Designing a minibinder against trafficking protein particle complex subunit 6B

A helical surface that mixes greasy and charged side chains poses a chemical problem: a binder must cover the hydrocarbon without stranding polar groups away from water. Our target, trafficking protein particle complex subunit 6B from Phaeodactylum tricornutum, offers such a surface, and an 83-residue minibinder meets it with β-strands and a helix. Every structure and outcome here, and so every claim about binding, is computed rather than measured.

Target sequence: METSTSTGADSHVSEQIFEFLVTELTHYSRAHCAPASDSQRDEEEALAMASEMVQAKVERMGYSVGYRITERLALNKTWNVAPNQDTAVAVASQQLEAVKFLCKDVWLELFAKQIDKLQTNHRGVFVLKDLSLKWMLRFPVGAEDSRIMAQQLLSYPCGIIRGCLSNLGIPAVVSCDFLADGQSMAACSFNIKVK

Starting binder: SDERFIELDIDDREDYLEQLAYLAGKLKARGATASSSSDDDGDSSTTTFSFRNPDGSVIIQVIISYVKDGDEISATILARRLR

A model of the two together, with the target as the first chain:
Amino acid sequence: METSTSTGADSHVSEQIFEFLVTELTHYSRAHCAPASDSQRDEEEALAMASEMVQAKVERMGYSVGYRITERLALNKTWNVAPNQDTAVAVASQQLEAVKFLCKDVWLELFAKQIDKLQTNHRGVFVLKDLSLKWMLRFPVGAEDSRIMAQQLLSYPCGIIRGCLSNLGIPAVVSCDFLADGQSMAACSFNIKVK
Amino acid sequence: SDERFIELDIDDREDYLEQLAYLAGKLKARGATASSSSDDDGDSSTTTFSFRNPDGSVIIQVIISYVKDGDEISATILARRLR
């Protein structure tokens, strides 16, 4: 199909078409999310509400992907989970193992790399950093609409994280931000708070 | 196997058909060919977009499906590589 990008391509062909589909569905959502008529009196507020609607739709798409991919990948996973779950320490350890699986196996399957940095307070809060998320490399810095679109598309990996953890029995709230200094939107951070 | 799912966020069948038409345009512009089928009462339909080698063999399928089960509706995209 696209021969110029095909180094190591056999394992990445569905990834490329998948990125295309998610991007096009984000464009579709952007075109079809309209503010309420009352919010049109304040253009800034109306645009923010429309963006939140787009982000919610994109996040739900990511959720279904994350849930289903984890279901498949976890079938081949041997979990080394302590059987005694009488303490907060045992629960925190199980949650950490699930987040490690997300950072390694799930991320590698979907993005062809692992999460670069995992930080945790060991009490249900995790911060994941991806310093070179290839999906975001195509967005030019400085274009306001491109930055808005990139932020909306970033909700997709947020949804993936939530879907993955939900499949593993760990309901969570996930948020995301860019780490870029304005030169690249490929560096991003995901904040996970287990419910 | 090398496949991925997306659940489409749809309100009803009309919304599904709008999204399908949008995606069909984009996929065909990238060289896909389409085929489709539906059941008699419209409770399910499947549209398959195929990307092919010059010899006609299918490399990639994108399968977009709609299912109505009682009052519940769902729509999915399955993207997979065949070789």

Each candidate is made from, and compared with, the reference, meaning the best design so far. Residues belong to the binder unless marked as the target's.

Candidate 1. The change is E18→F, in the binder's helix, where the glutamate only grazes target Y28. This candidate underperforms the reference by a wide margin in silico, and no reliable binding arrangement emerges. A rigid aromatic ring may be hard to accommodate here, although the faint original contact does little to explain so large a loss.

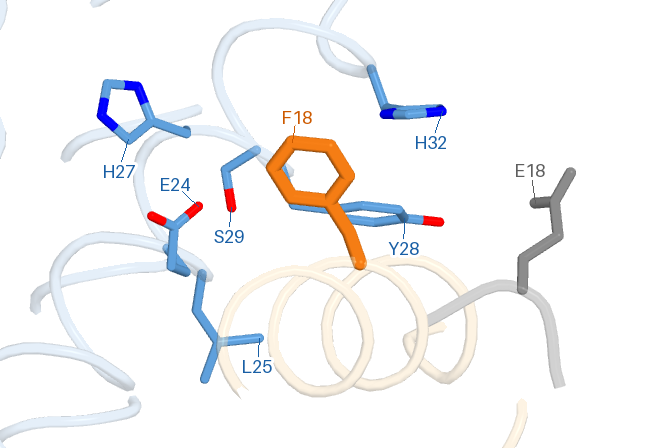
E18→F near target Y28 and H32, with the old side chain gray, the new one orange and target residues blue. Here and below, any dashes link polar atoms that lie close in one sampled model; a bond that most other predictions lack is treated as absent in the text.

Candidate 2. Next is Y22→K + K26→M + R30→W + F51→K. In the helix, Y22 hydrogen-bonds to target E24 and rests against target Y28, K26 lies along target F20 and E24, and R30 touches target F20. The third strand's F51 meets target I17. In silico the set underperforms badly, leaving the complex uncertain. Replacing two aromatic contacts with charged side chains is a plausible cause, but no change is tested separately.

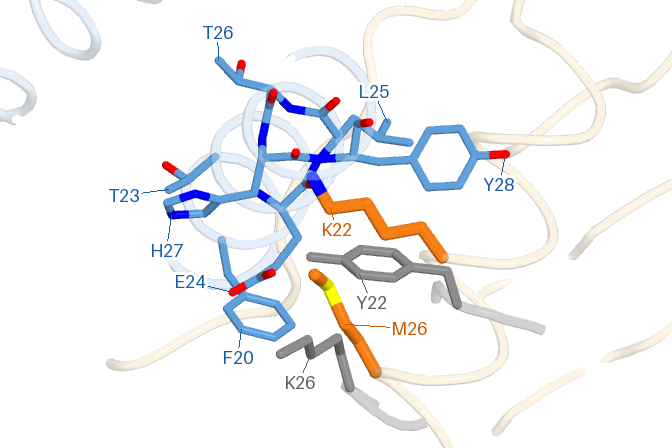
Y22→K + K26→M beside target F20, E24 and Y28.

Candidate 3. Consider R4→A + I6→V + K26→E + L27→M. On the first strand, R4 touches target F18 and L110 and hydrogen-bonds to the backbone of target E109, while I6 contacts target F18, L25 and M61. K26 borders target F20 and E24, and L27 covers target F20 and L21. The result heavily underperforms in silico, with no dependable placement. Shorter strand side chains may lose packing, and a glutamate at 26 could repel target E24.

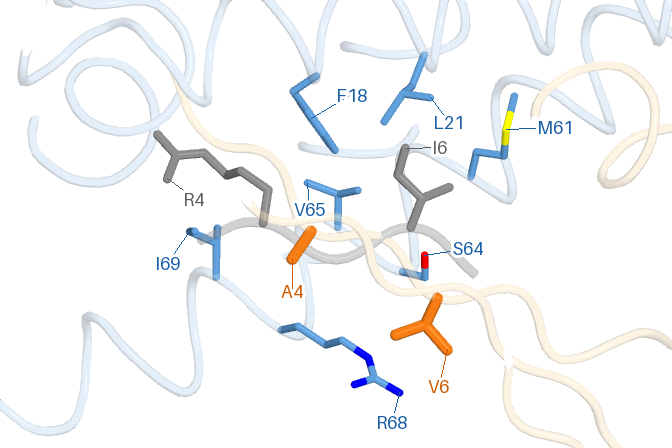
I6→V + R4→A near target F18, L21 and M61.

Candidate 4. Here we have D9→S + Q19→F + L27→Y + F51→Y. The loop residue D9 forms salt bridges with target K57 and R60. Q19 leans on target Y28, L27 on target F20 and L21, and F51 on target I17. Again the candidate underperforms severely in silico, and its position is unresolved. Serine cannot replace the charge pairing, and the tyrosines bring hydroxyls to greasy surfaces; either could contribute.

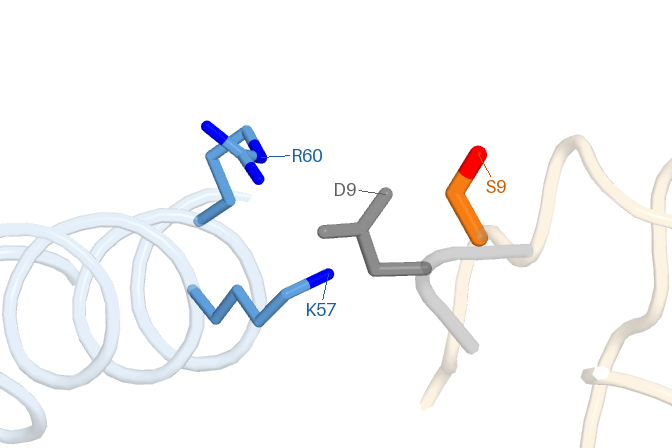
D9→S opposite target K57 and R60.

Candidate 5. The changes are Q19→A + L23→R + I60→V + I77→V. Q19 contacts target Y28, L23 target L25, and the fourth strand's I60 target V13; I77, on the fifth strand, skims target L21 and L25. In silico this candidate ties with the reference, which stays. The binder shifts, and R23 pairs with target E24 and hydrogen-bonds to the backbone of target H12. A19 touches target L25 and Y28, V60 target V13 and I17, and V77 target L21. Elsewhere, D12 and D15 gain salt bridges to target R60 and K57, and I6 reaches target V65, but I6 and L8 leave target L25 and F5 leaves target R68. Gains and losses appear to cancel.

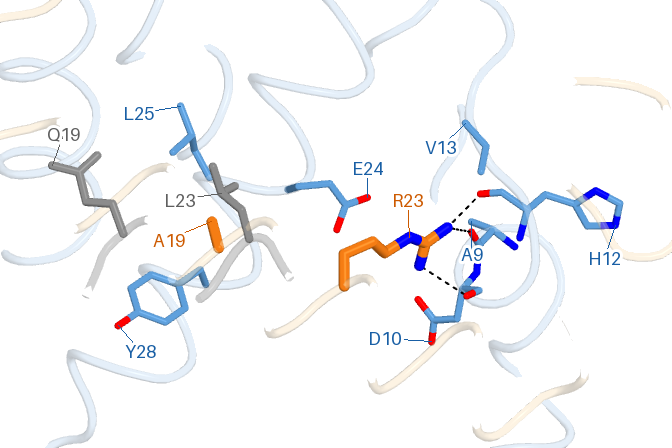
L23→R + Q19→A with target H12, E24, L25 and Y28.

Candidate 6. Now take R4→N + E18→F + R30→L + V62→M. R4 joins the first strand to target F18, E109 and L110, and R30 rests on target F20. E18 brushes target Y28, as the fourth strand's V62 does target I17 and L21. The combination falls far behind, underperforming in silico without a credible binding mode. E18→F was damaging alone and may suffice as an explanation, so we learn little about its companions.

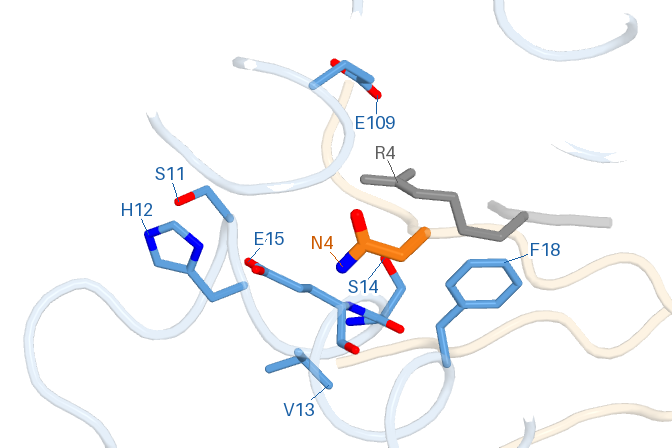
R4→N near target E15, F18 and E109.

Candidate 7. This one combines D2→V + Y22→M + I77→L + A79→W. Y22 engages target E24 and Y28. The others make only glancing contacts: D2 with target S14, I77 with target L21 and L25, and the fifth strand's A79 with target I17 and L21. It underperforms greatly in silico and cannot be placed with confidence. Methionine lacks tyrosine's hydrogen-bonding hydroxyl, and tryptophan may overfill the space at 79.

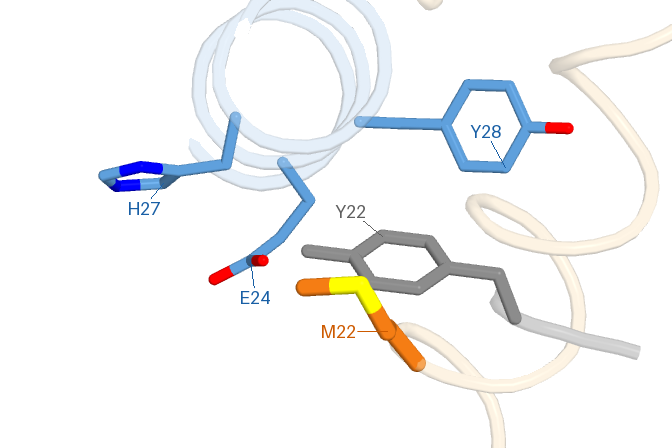
Y22→M beside target E24, H27 and Y28.

Candidate 8. The single change E7→V alters a first-strand residue that touches target S64 and forms a salt bridge with target R68. The candidate outperforms the reference in silico and replaces it, so V7 is carried forward. Valine sits against both target S64 and R68, and D9 gains contact with target M61. An exposed salt bridge often yields little net energy, since water solvates both charges well. A strand-favoring, β-branched side chain resting against the arginine probably serves better.

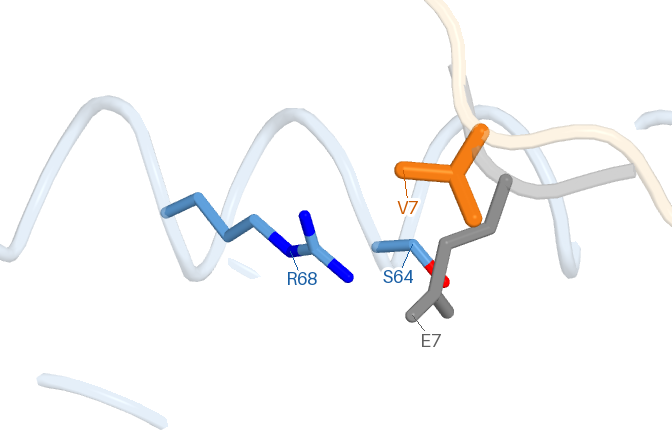
E7→V with target S64 and R68.

Candidate 9. To the new reference we apply I6→F + L8→S + E18→M + T76→A. In this model, I6 nestles among target F18, L21, V22 and L25, and L8 touches target L25. E18 lies against target Y28 and hydrogen-bonds to target H32, while the fifth strand's T76 grazes target R68. In silico the candidate underperforms by a long way. The binder moves, F6 only skims target M61, S64 and V65, and the other new residues keep no lasting contact. F5, D9 and I60 also lose target I69, M61 and V13, respectively. Disrupted hydrophobic packing at 6 and 8 is a likely cause, though unproven.

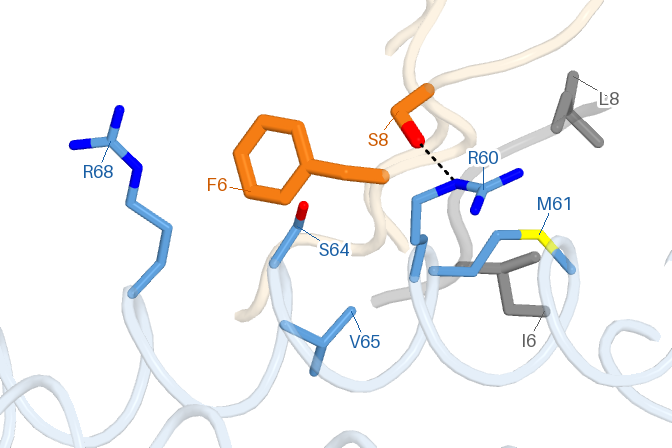
I6→F + L8→S near target M61, S64 and V65.

Candidate 10. The set is F5→L + R30→K + I60→L + R83→N. F5 spreads across target V65, R68 and I69, R30 touches target F20, and I60 touches target V13; the terminal R83 has no persistent partner. Performance in silico is essentially unchanged, and the set is not kept. L5 retains only target R68, K30 preserves the contact with target F20, L60 moves to target I17, and N83 stays free. D9 loses target M61. These conservative replacements seem to preserve enough of the interface.

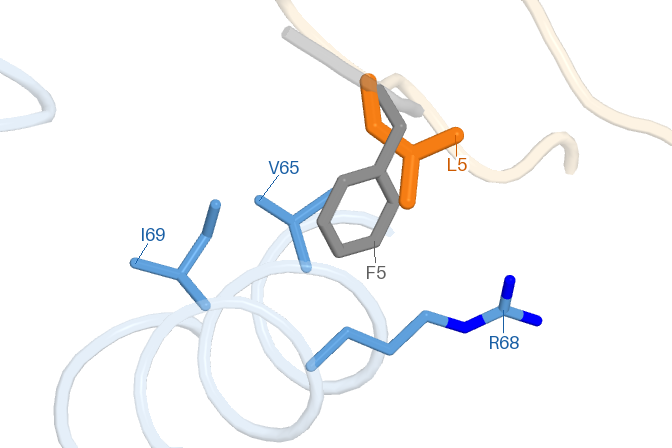
F5→L facing target V65, R68 and I69.

Candidate 11. I60→L now appears alone, at the fourth-strand contact with target V13. It neither outperforms nor underperforms appreciably in silico, so I60 remains. Leucine again settles against target I17, apparently exchanging one aliphatic contact for another of similar value.

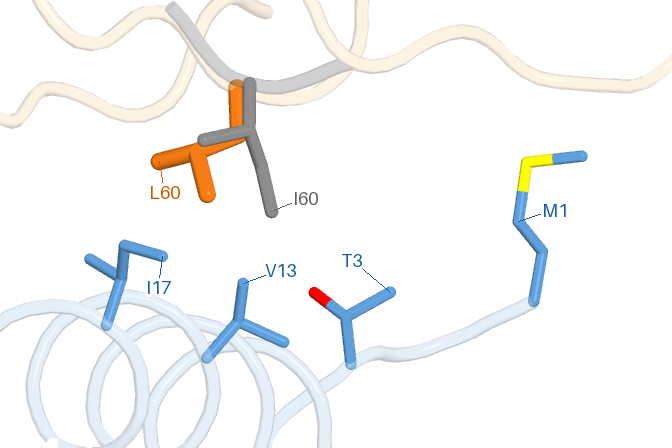
I60→L near target V13 and I17.

Candidate 12. F5→I replaces the first-strand ring that covers target V65, R68 and I69. The two designs come out about level in silico, and F5 is retained. Isoleucine makes only light contact with those residues and target F18. The thinner packing carries no clear penalty, suggesting that the ring is not essential.

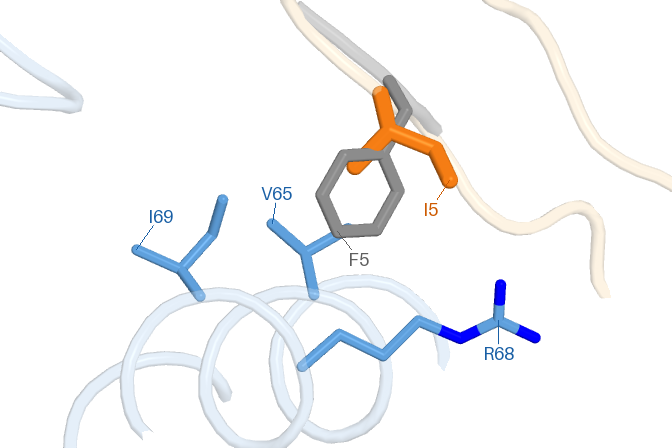
F5→I facing target V65, R68 and I69.

Candidate 13. We turn to S1→N + R4→H + E18→F + L23→E. S1 brushes target E109, and R4 touches target F18 while hydrogen-bonding to the backbone of target E109 and L110. E18 engages target Y28 and H32, and L23 meets target L25. The candidate underperforms drastically in silico, yielding no trustworthy complex. E18→F is again a suspect, as is a new negative charge facing target L25 and close to target E24.

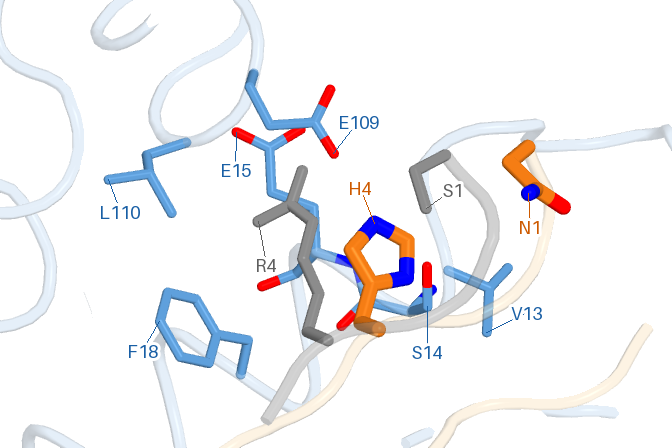
R4→H + S1→N near target F18, E109 and L110.

Candidate 14. E18→L replaces the helix glutamate that rests against target Y28 and hydrogen-bonds to target H32. In silico it roughly matches the reference and is not adopted. Leucine loses the hydrogen bond and just reaches target Y28. That bond therefore seems dispensable, and the earlier trouble with phenylalanine more likely reflects its size or shape than the loss of charge.

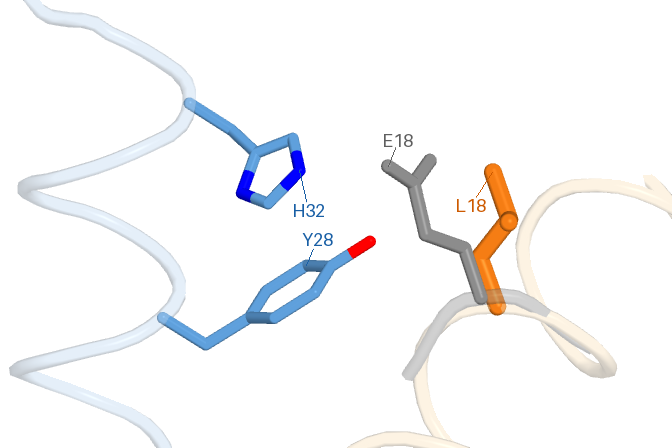
E18→L beside target Y28 and H32.

Candidate 15. The changes are D2→K + R4→E + L27→Y + A79→K. D2 has no stable partner, whereas R4 contacts target F18 and the backbone of target E109 and L110. L27 lightly touches target F20 and L21, and A79 target I17. This combination underperforms sharply in silico, with its docking left in doubt. Glutamate at 4 may be repelled by target E15 and E109, while lysine at 79 would push a charge toward a hydrophobic patch.

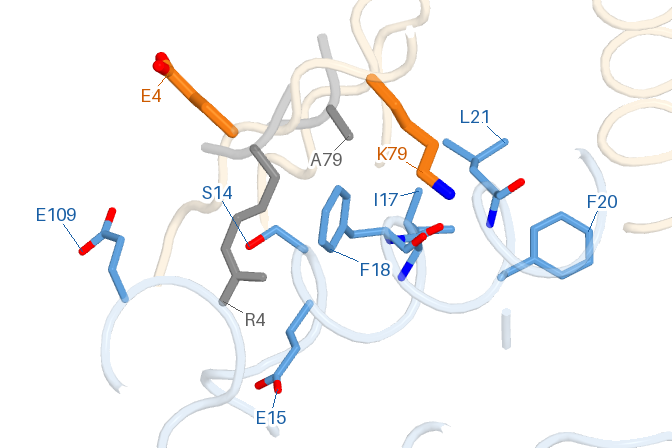
R4→E + A79→K near target E15, I17, F18 and E109.

Candidate 16. Next comes F5→V + L8→Y + Y22→K + F51→Y. F5 covers target V65, R68 and I69, L8 meets target L25, Y22 engages target E24 and Y28, and F51 touches target I17. The candidate underperforms substantially in silico, and no convincing arrangement is found. Since position 5 tolerates other aliphatic residues, suspicion falls more on the remaining changes. Y22→K and F51→Y have each appeared in poor combinations, but never alone.

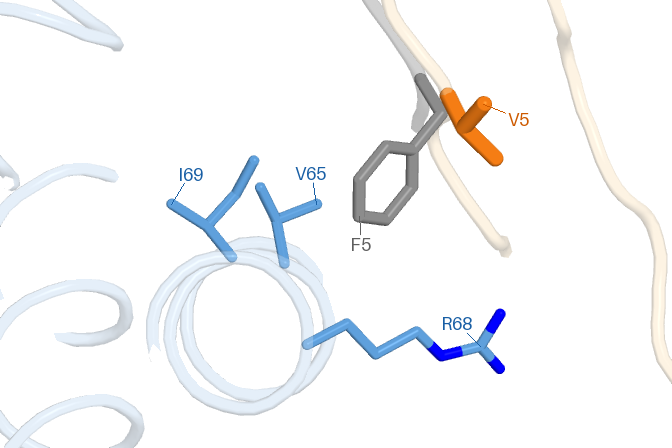
F5→V facing target V65, R68 and I69.

Candidate 17. Consider R4→K + E18→S + R30→K + A79→I. R4 contacts target F18 and the backbone of target E109 and L110, E18 engages target Y28 and H32, R30 touches target F20, and A79 scarcely reaches target I17. In silico this candidate outperforms the reference, and all four changes are kept. I79 now fits against target I17, F18 and L21, and the neighboring I77 gains target L21. K4 lies along target E15 and F18, keeping the hydrogen bond to the backbone of target E109. S18 hydrogen-bonds to target Y28, and K30 spans target I17 and F20. Filling the hydrophobic space at 79 is an attractive explanation, but the credit belongs to the set.

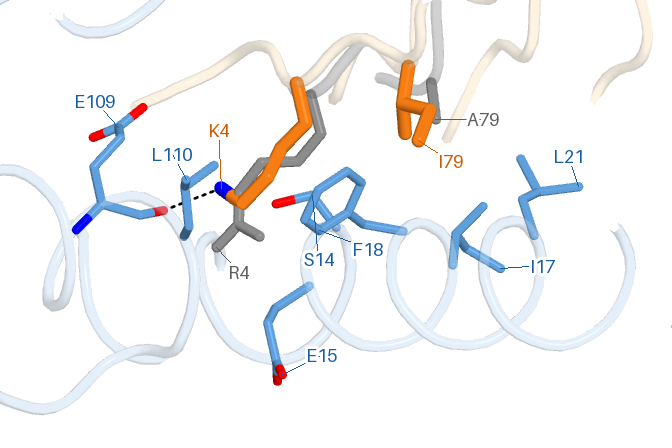
R4→K + A79→I with target E15, I17, F18, L21 and E109.

The best design overall is candidate 17, carrying R4→K + E7→V + E18→S + R30→K + A79→I. It far outperforms the starting binder in silico, and its interface is predicted with confidence.

Final binder: SDEKFIVLDIDDREDYLSQLAYLAGKLKAKGATASSSSDDDGDSSTTTFSFRNPDGSVIIQVIISYVKDGDEISATILIRRLR

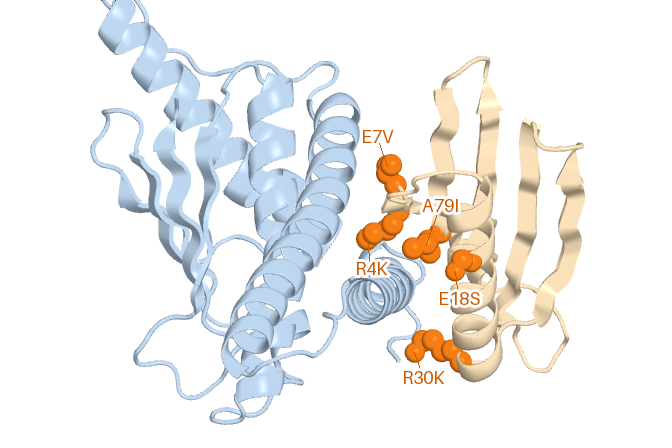
The final complex, with the target pale blue, the binder pale orange and side chains that differ from the start as orange spheres.

What does this target want? The predictions favor hydrophobic coverage of target I17, F18, L21, V22 and L25, supplied by I6, L8, L23, L27, F51, I77 and I79. They favor valine over glutamate at 7, against target S64 and R68, the only improvement isolated to one change. Positions 5 and 60 accept several nonpolar side chains.

Around this core, the favored model has long, positively charged side chains at 4, 26 and 30, lying along target F18 and F20. Aspartate at 9 pairs with target K57 and R60, tyrosine at 22 engages target E24 and Y28, and a small polar residue at 18 hydrogen-bonds to target Y28.

The clearest thing to avoid is phenylalanine at 18. More tentatively, because the evidence comes from combined changes, the predictions disfavor acidic residues at 4, 23 and 26, loss of D9 or Y22, resizing I6 or L8, tyrosine or lysine at 51, tyrosine at 27, and charged or very bulky residues at 79.